# Mutating a nanobody against a DUF2007 domain-containing protein

The target is a DUF2007 domain-containing protein from a Candidatus Aenigmatarchaeota archaeon, possibly just one domain of it: MDAVFFIKKERYENIKNMLLSDDMVSRQSLDFRDNKVLGMENEGYYLKISGSKESIEKARKIIGSSGKELIGKEKELILKKINEQENDAVAGFGNIFG

The starting binder is a 121-residue nanobody: QVQLQESGGGLVQPGGSLRLSCAASGRTFRILSMSWFRQAPGKEREFVATASGIDGKTFYADSVQGRFTVSRDNAKNTVYLQMNSLKPEDTAVYYCAIYVERGDYYVLRYWGQGTQVTVSS

Predicted structure:
Amino acid sequence: MDAVFFIKKERYENIKNMLLSDDMVSRQSLDFRDNKVLGMENEGYYLKISGSKESIEKARKIIGSSGKELIGKEKELILKKINEQENDAVAGFGNIFG
Amino acid sequence: QVQLQESGGGLVQPGGSLRLSCAASGRTFRILSMSWFRQAPGKEREFVATASGIDGKTFYADSVQGRFTVSRDNAKNTVYLQMNSLKPEDTAVYYCAIYVERGDYYVLRYWGQGTQVTVSS
Repeated sequence: MDAVFFIKKERYENIKNMLLSDDMVSRQSLDFRDNKVLGMENEGYYLKISGSKESIEKARKIIGSSGKELIGKEKELILKKINEQENDAVAGFGNIFG
Repeated sequence: QVQLQESGGGLVQPGGSLRLSCAASGRTFRILSMSWFRQAPGKEREFVATASGIDGKTFYADSVQGRFTVSRDNAKNTVYLQMNSLKPEDTAVYYCAIYVERGDYYVLRYWGQGTQVTVSS
């Protein structure tokens, strides 16, 4: 199950540390990217979470008003952009799970 | 970019011990957390342990709590898994996984290629 969040620039370091320090959430696949690295104009960060429903719900609570969950076309656009960058990084030496 | 190399796997009798190592090498990126996962034949990959570089905490799966100890040597960018009181159900390929921060651009997780642990008489 995948979820995508936008995180406000001024909250990013705190939210990143909270998510990566949480036992349940940090076990999942987390992918943070600066919006500008993805070619987006608004300041902030995107987070893709791949994991259990429970872990995504906990991440949603931790993020709270510091960000926004993306759905529909916005979510699909960000997932597409992340996947395009992964193709450049998928030289694949240590990652066999995809 | 970042390469991970696990070592220390092998065949051990029930009740025995093994120590796994995973060394990270490559560009000078900040490594945020180092973790172990495992996958037995025909089963999904499962979490084993984490040594967090953010707050220094360690986390363990219930199935290994009290028997396994995770630690890291930041000078060597190496994570260890001390496995004691091994049981046949601990048989799996053990994978190292790390979160790497590249400046303020991204945080991604990287995986090693795995090392086989077999617990059998």

The site spans a helical stretch of the target, including Lys16, Leu20 and Arg27, and a strand from Ser29 to Asp34. The nanobody's CDR2 loop meets the helical part, while CDR3 follows the strand and hydrogen-bonds to its backbone. Numbering is sequential along each chain, not by an antibody scheme.

All structures and binding outcomes here are computed predictions, not laboratory measurements.

## Design 1: Tyr99Gly+Asp104Tyr

How should Tyr99Gly+Asp104Tyr rank against the starting nanobody in predicted binding?

Result: Far below it. In the starting CDR3, Tyr99 rests on target Leu20 and Leu30 and hydrogen-bonds to the backbone of Gln28 and Leu30, while the Asp104 backbone bonds to target Tyr45. The variant cannot be placed reliably. Losing the Tyr99 side chain is a plausible cause, though neither mutation is tested alone.

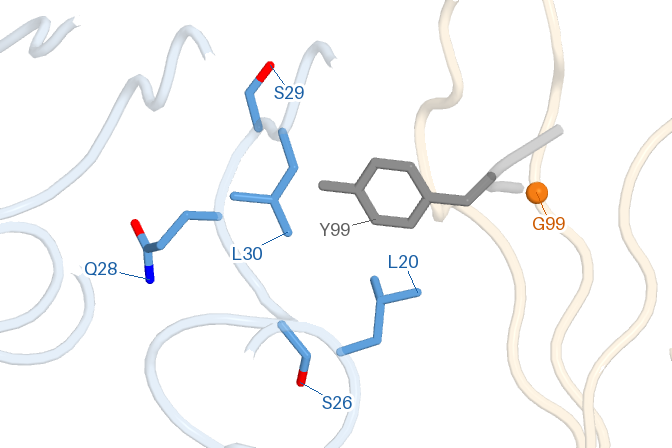
Tyr99Gly near target Leu20, Gln28 and Leu30, with the old side chain gray, the new one orange and target residues blue. Here and below, any dashes link polar atoms that lie close in one sampled model; the description keeps to bonds found in a majority of the models.

## Design 2: Ser33Ile+Ile54Val

Does Ser33Ile+Ile54Val make this nanobody a better predicted binder?

Result: Yes, it does. In CDR1, Ser33 has no stable contact, whereas isoleucine reaches target Leu20. In CDR2, the shorter Val54 keeps target Asn17 but gives up Leu20. Binder Arg109 also loses its bond to target Ser26. A new hydrophobic partner for Leu20 may explain the gain, but the pair shares the credit. Both mutations carry forward.

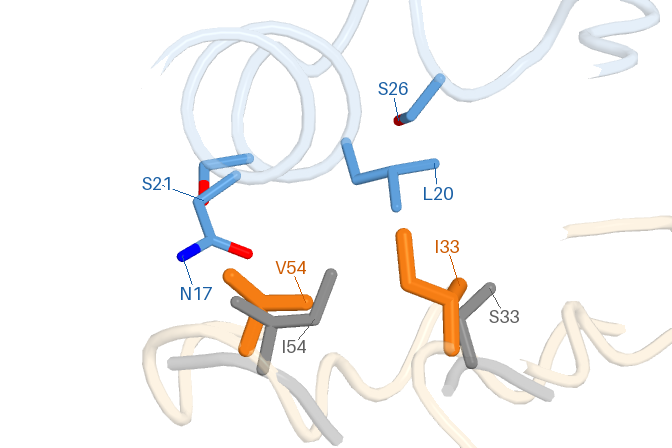
Ser33Ile+Ile54Val with target Asn17, Leu20 and Ser21.

## Design 3: Arg109Met

How does Arg109Met stack up against the best design so far on predicted binding?

Result: Far behind it. Arg109 in CDR3 hydrogen-bonds to the backbone of target Arg27 and Gln28. Methionine is also long, but its side chain cannot donate hydrogen bonds, which probably explains why no dependable complex emerges.

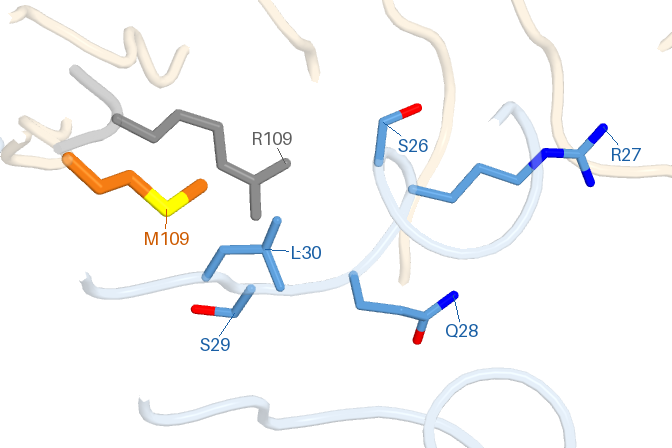
Arg109Met beside target Ser26, Arg27 and Gln28.

## Design 4: Leu32Ile+Phe59Trp

True or false: Leu32Ile+Phe59Trp weakens predicted binding.

Result: True, it is predicted to weaken. In CDR1, Ile32 settles against target Leu20, which Leu32 only grazes. In CDR2, Trp59 keeps phenylalanine's contact with target Asp23 and adds Ser21. These added contacts do not explain the decline.

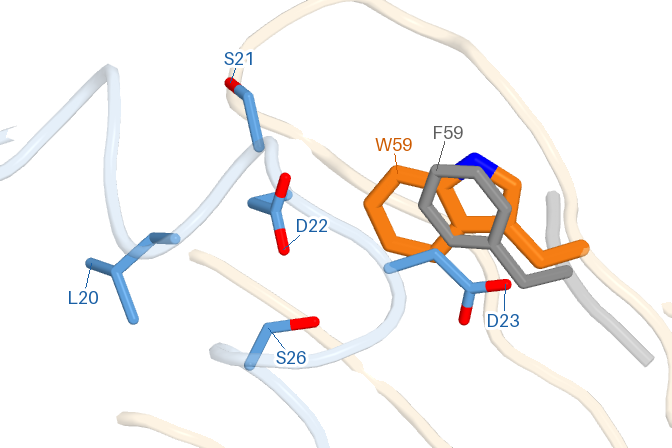
Phe59Trp near target Ser21 and Asp23.

## Design 5: Asp55Asn+Val107Ile

Where should Asp55Asn+Val107Ile rank against the best design so far?

Result: Far below it in predicted binding. Asp55 in CDR2 hardly reaches target Ser21, while Asn55 lies against it and bonds to its backbone. In CDR3, Ile107 keeps valine's packing and backbone bond with target Phe32 and adds Lys16. Binder Val54 gains target Leu20. Nothing here clearly accounts for the drop, although position 107 may have little spare room.

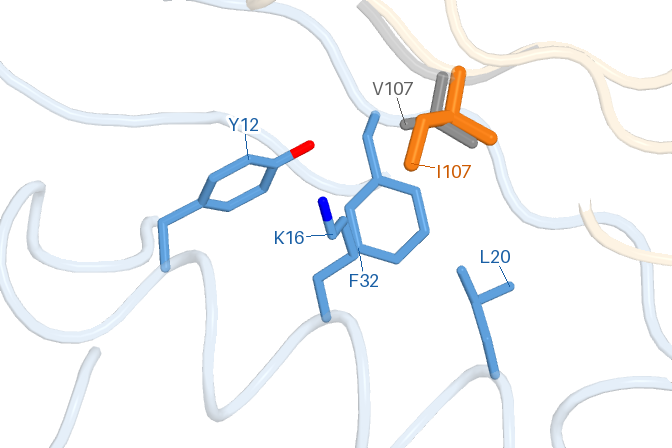
Val107Ile among target Lys16, Leu20 and Phe32.

## Design 6: Tyr106Gly+Val107Met

Is Tyr106Gly+Val107Met expected to make a better binder?

Result: No, a much worse one. Binder Tyr106 leans on target Arg33, whereas glycine only brushes Phe32. Met107 retains valine's contacts with target Phe32 and extends to Lys16, Leu20 and Leu30. The nanobody shifts, gaining contacts through its Leu32 and Asp55 but losing those from Asp104 to target Tyr45 and from Leu108 to target Asp31. A longer side chain beside a flexible glycine may displace CDR3.

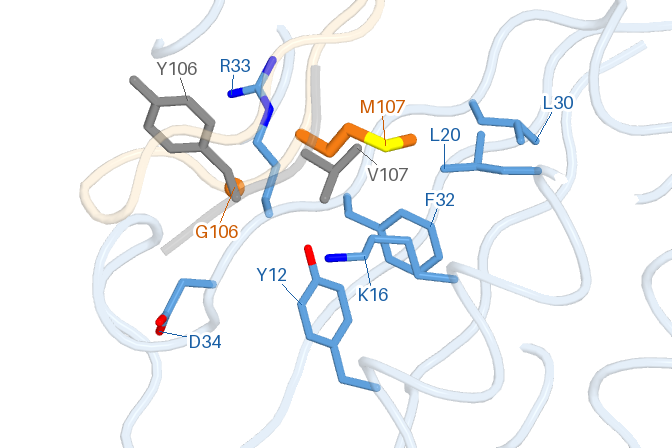
Tyr106Gly+Val107Met with target Lys16, Leu20, Phe32 and Arg33.

## Design 7: Phe59Leu+Tyr106Glu

How does Phe59Leu+Tyr106Glu compare with the best design so far on modelled binding?

Result: Far behind it. The binder loses two aromatic rings, Phe59 against target Asp23 and Tyr106 against target Arg33, and its placement becomes uncertain. Glutamate could in principle pair with Arg33, but any such attraction seems insufficient here.

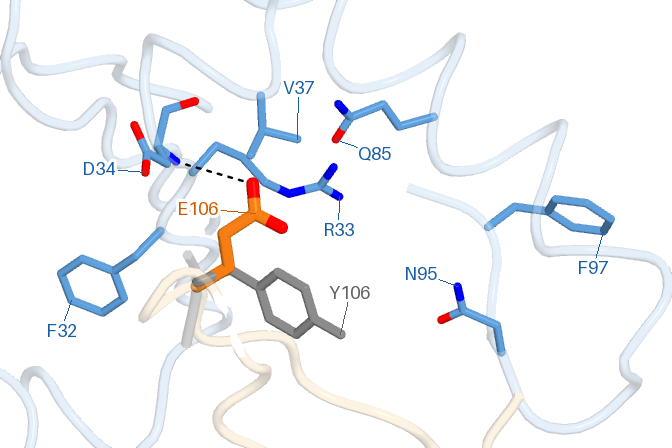
Tyr106Glu near target Phe32, Arg33 and Asp34.

## Design 8: Leu108Arg

True or false: Leu108Arg makes the nanobody a weaker predicted binder.

Result: True, by a wide margin. Leu108 in CDR3 sits against target Asp31. Arginine forms a salt bridge with target Glu86 but brings its positive charge close to Arg33, and binder Asp104 loses its bond to target Tyr45. Repulsion and a disturbed loop may outweigh the new bridge.

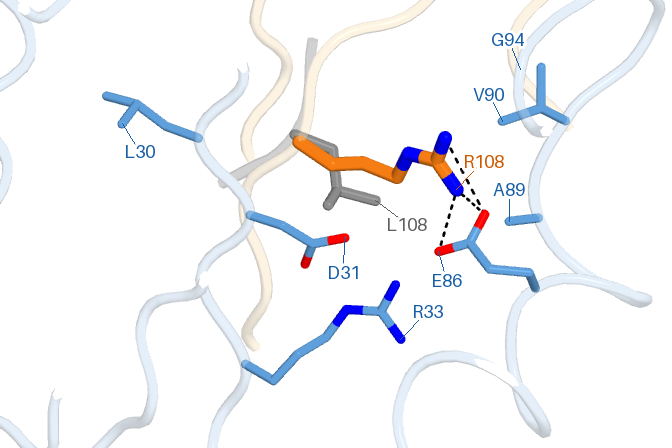
Leu108Arg with target Asp31, Arg33 and Glu86.

## Design 9: Ile33Glu+Arg109Ile

How should Ile33Glu+Arg109Ile rank against the best design so far in predicted binding?

Result: Far below it. No reliable binding arrangement is found. Binder Glu33 puts a charge where isoleucine covers the hydrophobic target Leu20, and Ile109 cannot reproduce arginine's bonds to the backbone of target Arg27 and Gln28. Either change could be costly.

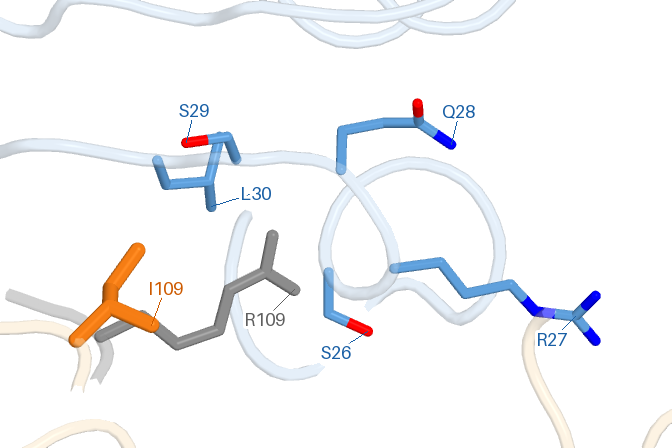
Arg109Ile laid onto the earlier design's pose, near target Arg27 and Gln28.

## Design 10: Glu101Ile+Tyr106Phe

Does Glu101Ile+Tyr106Phe improve predicted binding?

Result: No, it makes it much worse. Glu101 in CDR3 forms a salt bridge with target Lys16, despite lying near the like-charged Glu13. The variant has no trustworthy placement. Since phenylalanine preserves the ring that Tyr106 lays on target Arg33, the lost bridge is the likelier cause, though unproven.

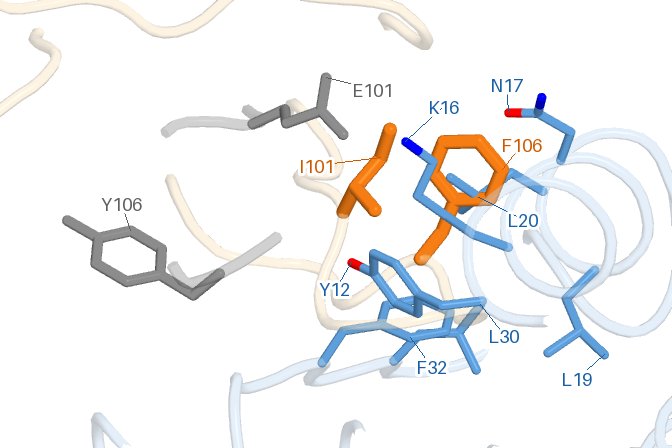
Glu101Ile+Tyr106Phe laid onto the earlier design's pose, with target Tyr12, Lys16 and Phe32.

## Design 11: Leu108Gln+Arg109Gln

How does Leu108Gln+Arg109Gln stack up against the best design so far?

Result: Far behind it in computed binding. The pair replaces the leucine touching target Asp31 and the arginine bonding to target Arg27 and Gln28, leaving the complex unresolved. Glutamine can donate hydrogen bonds, but it may lack the reach or charge needed at binder position 109.

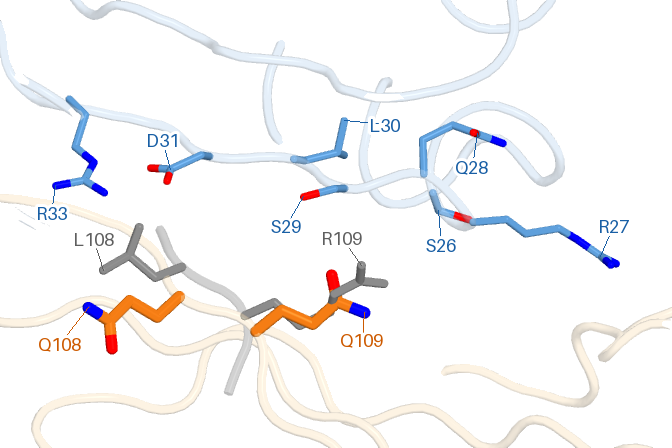
Leu108Gln+Arg109Gln beside target Arg27, Gln28, Asp31 and Arg33.

## Design 12: Ile33Tyr+Arg109Tyr

True or false: Ile33Tyr+Arg109Tyr weakens modelled binding.

Result: True, it is modelled as far weaker. Bulky rings replace the isoleucine on target Leu20 and the arginine at target Arg27 and Gln28, and no convincing fit appears. Given Design 3, losing Arg109 might suffice, so this says little about tyrosine at position 33.

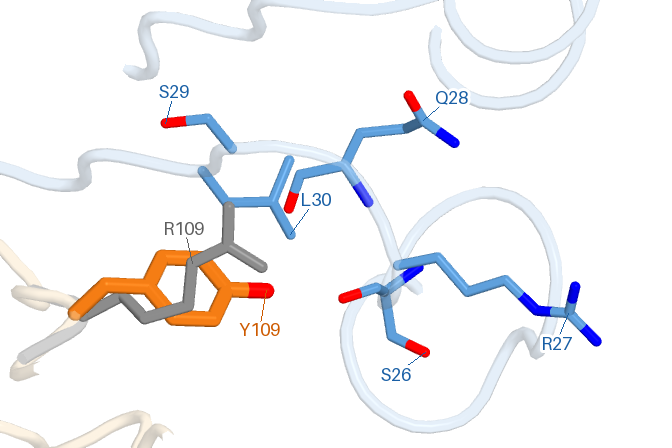
Arg109Tyr laid onto the earlier design's pose, beside target Arg27 and Gln28.

## Design 13: Tyr105Arg+Leu108Trp

Where does Tyr105Arg+Leu108Trp rank against the best design so far in predicted binding?

Result: Far below it. Tyr105 in CDR3 pairs backbone to backbone with target Asp34 and touches Val37. Arg105 instead bonds to target Tyr45, which binder Asp104 releases. Trp108 only skims target Leu30, Asp31 and Arg33, losing leucine's closer fit. New contacts from binder Leu32, Asp55 and Phe59 apparently cannot offset a looser fit along the strand.

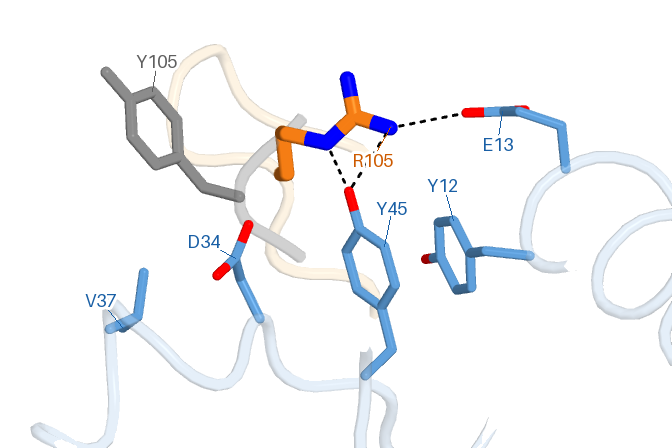
Tyr105Arg with target Asp34, Val37 and Tyr45.

## Design 14: Leu108Asn

Does Leu108Asn make the nanobody a better predicted binder?

Result: No, a far worse one. Leucine's packing against target Asp31 gives way to glancing contact with Leu30 and Asp31. Binder Asp55 gains a bond to target Ser21, and Tyr105 gains packing on target Asp34. Together with the arginine result, this suggests that position 108 benefits from leucine's shape and nonpolar surface.

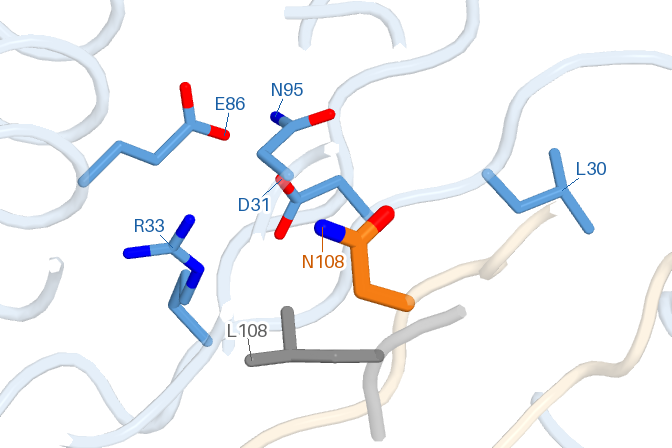
Leu108Asn near target Leu30, Asp31 and Arg33.

## Design 15: Ser52Asn

How does Ser52Asn stack up against the best design so far on predicted binding?

Result: Ahead of it. Ser52 in CDR2 makes no lasting contact, while asparagine hydrogen-bonds to the backbone of target Leu20. The nanobody shifts, bringing Val54 onto target Leu20, Asp55 onto target Ser21, and Tyr99 into a bond with the backbone of target Ser26. The longer polar side chain probably spans a gap that serine cannot. Ser52Asn carries forward.

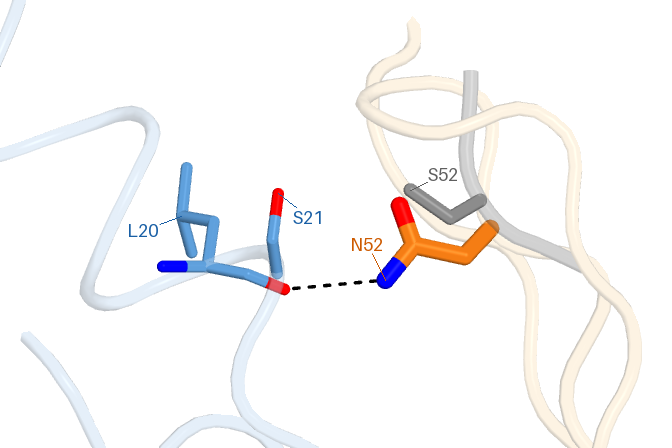
Ser52Asn beside target Leu20 and Ser21.

## Design 16: Tyr105Gly+Tyr106Ser

True or false: Tyr105Gly+Tyr106Ser weakens predicted binding.

Result: False, it is predicted to strengthen. The tyrosines' packing on target Val37 and Arg33 disappears, as does the backbone bond from position 105 to target Asp34. Instead, the Gly105 backbone bonds to target Tyr12, and Ser106 bonds to the Asp34 backbone. Binder Val107 gains target Lys16, and Leu108 moves from target Asp31 to Arg33. Smaller residues may let the loop seat better. Both carry forward, their separate effects unknown.

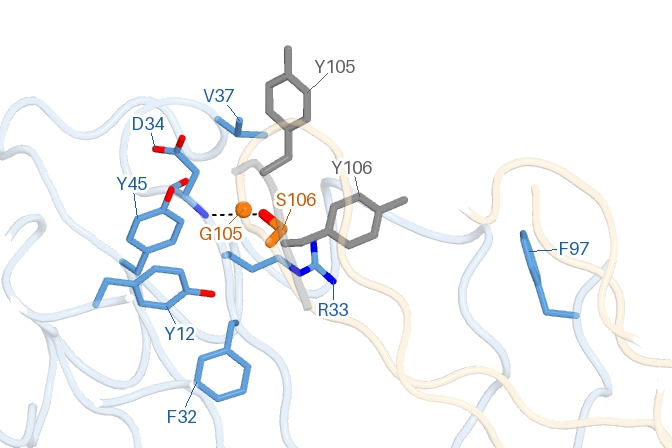
Tyr105Gly+Tyr106Ser with target Tyr12, Arg33, Asp34 and Val37.

## Design 17: Val107Phe+Leu108Trp

How should Val107Phe+Leu108Trp rank against the best design so far in computed binding?

Result: Far below it. Binder Val107 fits against target Lys16 and Phe32 and pairs with the Phe32 backbone, while Leu108 rests on target Arg33. With two large aromatics here, the nanobody has no well-defined position, plausibly because they crowd the strand.

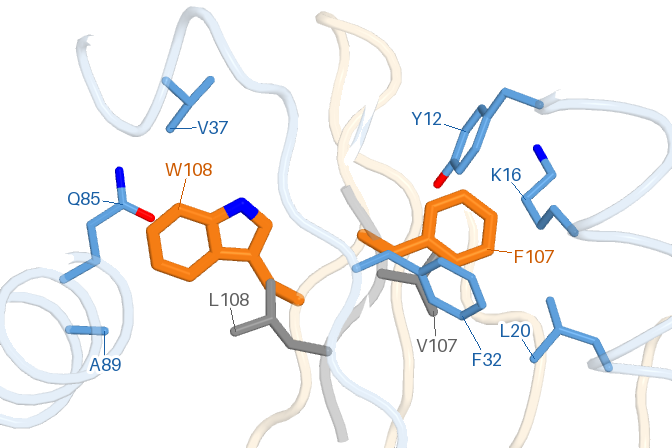
Val107Phe+Leu108Trp near target Lys16, Leu20 and Phe32.

## Design 18: Val54Met+Tyr99Lys

Is Val54Met+Tyr99Lys predicted to make a better binder?

Result: No, a much worse one. Met54 touches target Asn17 and Leu20 just as valine does. Lys99 keeps tyrosine's bonds to target Ser26 and Gln28 and its packing on Leu30, but loses Leu20 and the Leu30 backbone bond. Binder Arg109 trades its hydrogen bonds for contact with target Ser29, and Asp55 leaves target Ser21. The tyrosine may organize this region, though methionine could contribute to the loss.

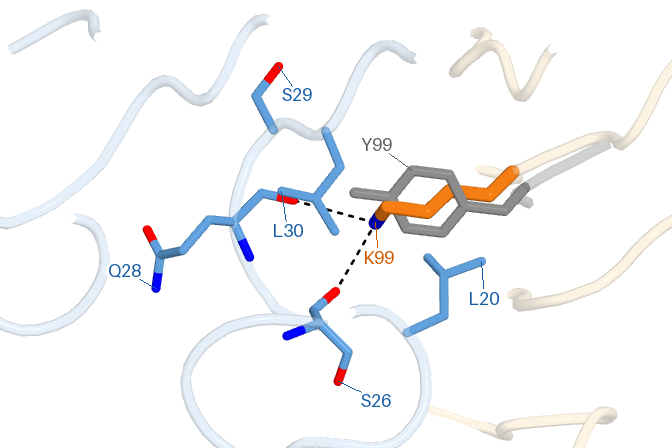
Tyr99Lys among target Leu20, Ser26, Gln28 and Leu30.

## Design 19: Phe59Trp

How does Phe59Trp alone compare with the best design so far on predicted binding?

Result: Roughly level. Either ring lies against target Asp23, and binder Asp104 gains contact with target Asp34 without evident benefit. Phe59 stays. This casts suspicion on Leu32Ile in Design 4, although the surrounding sequence now differs.

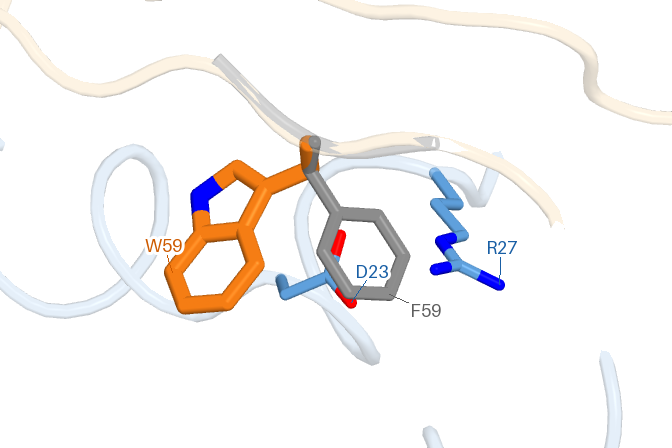
Phe59Trp beside target Asp23 and Arg27.

## What this target wants from a binder

The best overall is Design 16, which carries Ser33Ile+Ser52Asn+Ile54Val+Tyr105Gly+Tyr106Ser. It is predicted to bind far better than the starting nanobody, with a confidently modelled interface.

Its sequence is: QVQLQESGGGLVQPGGSLRLSCAASGRTFRILIMSWFRQAPGKEREFVATANGVDGKTFYADSVQGRFTVSRDNAKNTVYLQMNSLKPEDTAVYYCAIYVERGDGSVLRYWGQGTQVTVSS

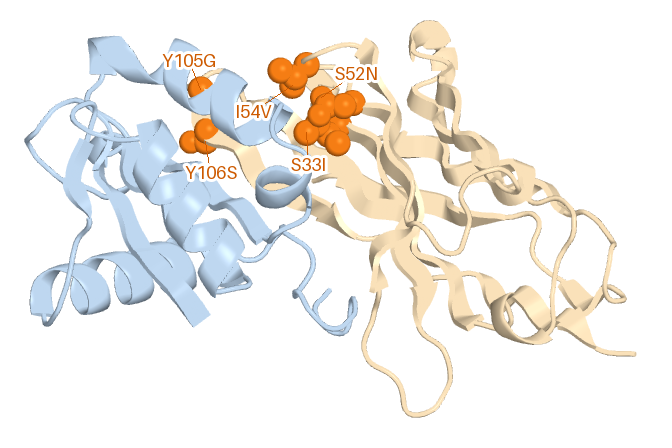
The whole final complex, with the target pale blue, the binder pale orange and side chains that differ from the start as orange spheres.

The predictions favor a binder that hydrogen-bonds to the target's backbone. Arginine at binder position 109 and asparagine at 52 have the clearest support, from single mutations. Paired mutations also argue for keeping Tyr99, which combines hydrogen bonding with aromatic packing, and Glu101 opposite target Lys16.

Around target Leu20, the favored binder offers aliphatic side chains at 33 and 54, with an aromatic at 59 against target Asp23. Along the strand, it pairs small residues at 105 and 106 with a compact valine at 107 and leucine at 108.

The predictions disfavor replacing Arg109, putting a polar or positive side chain at 108, and every tested combination that enlarges 107. Extra contacts alone are a poor guide, since several designs gain them while their predicted binding falls.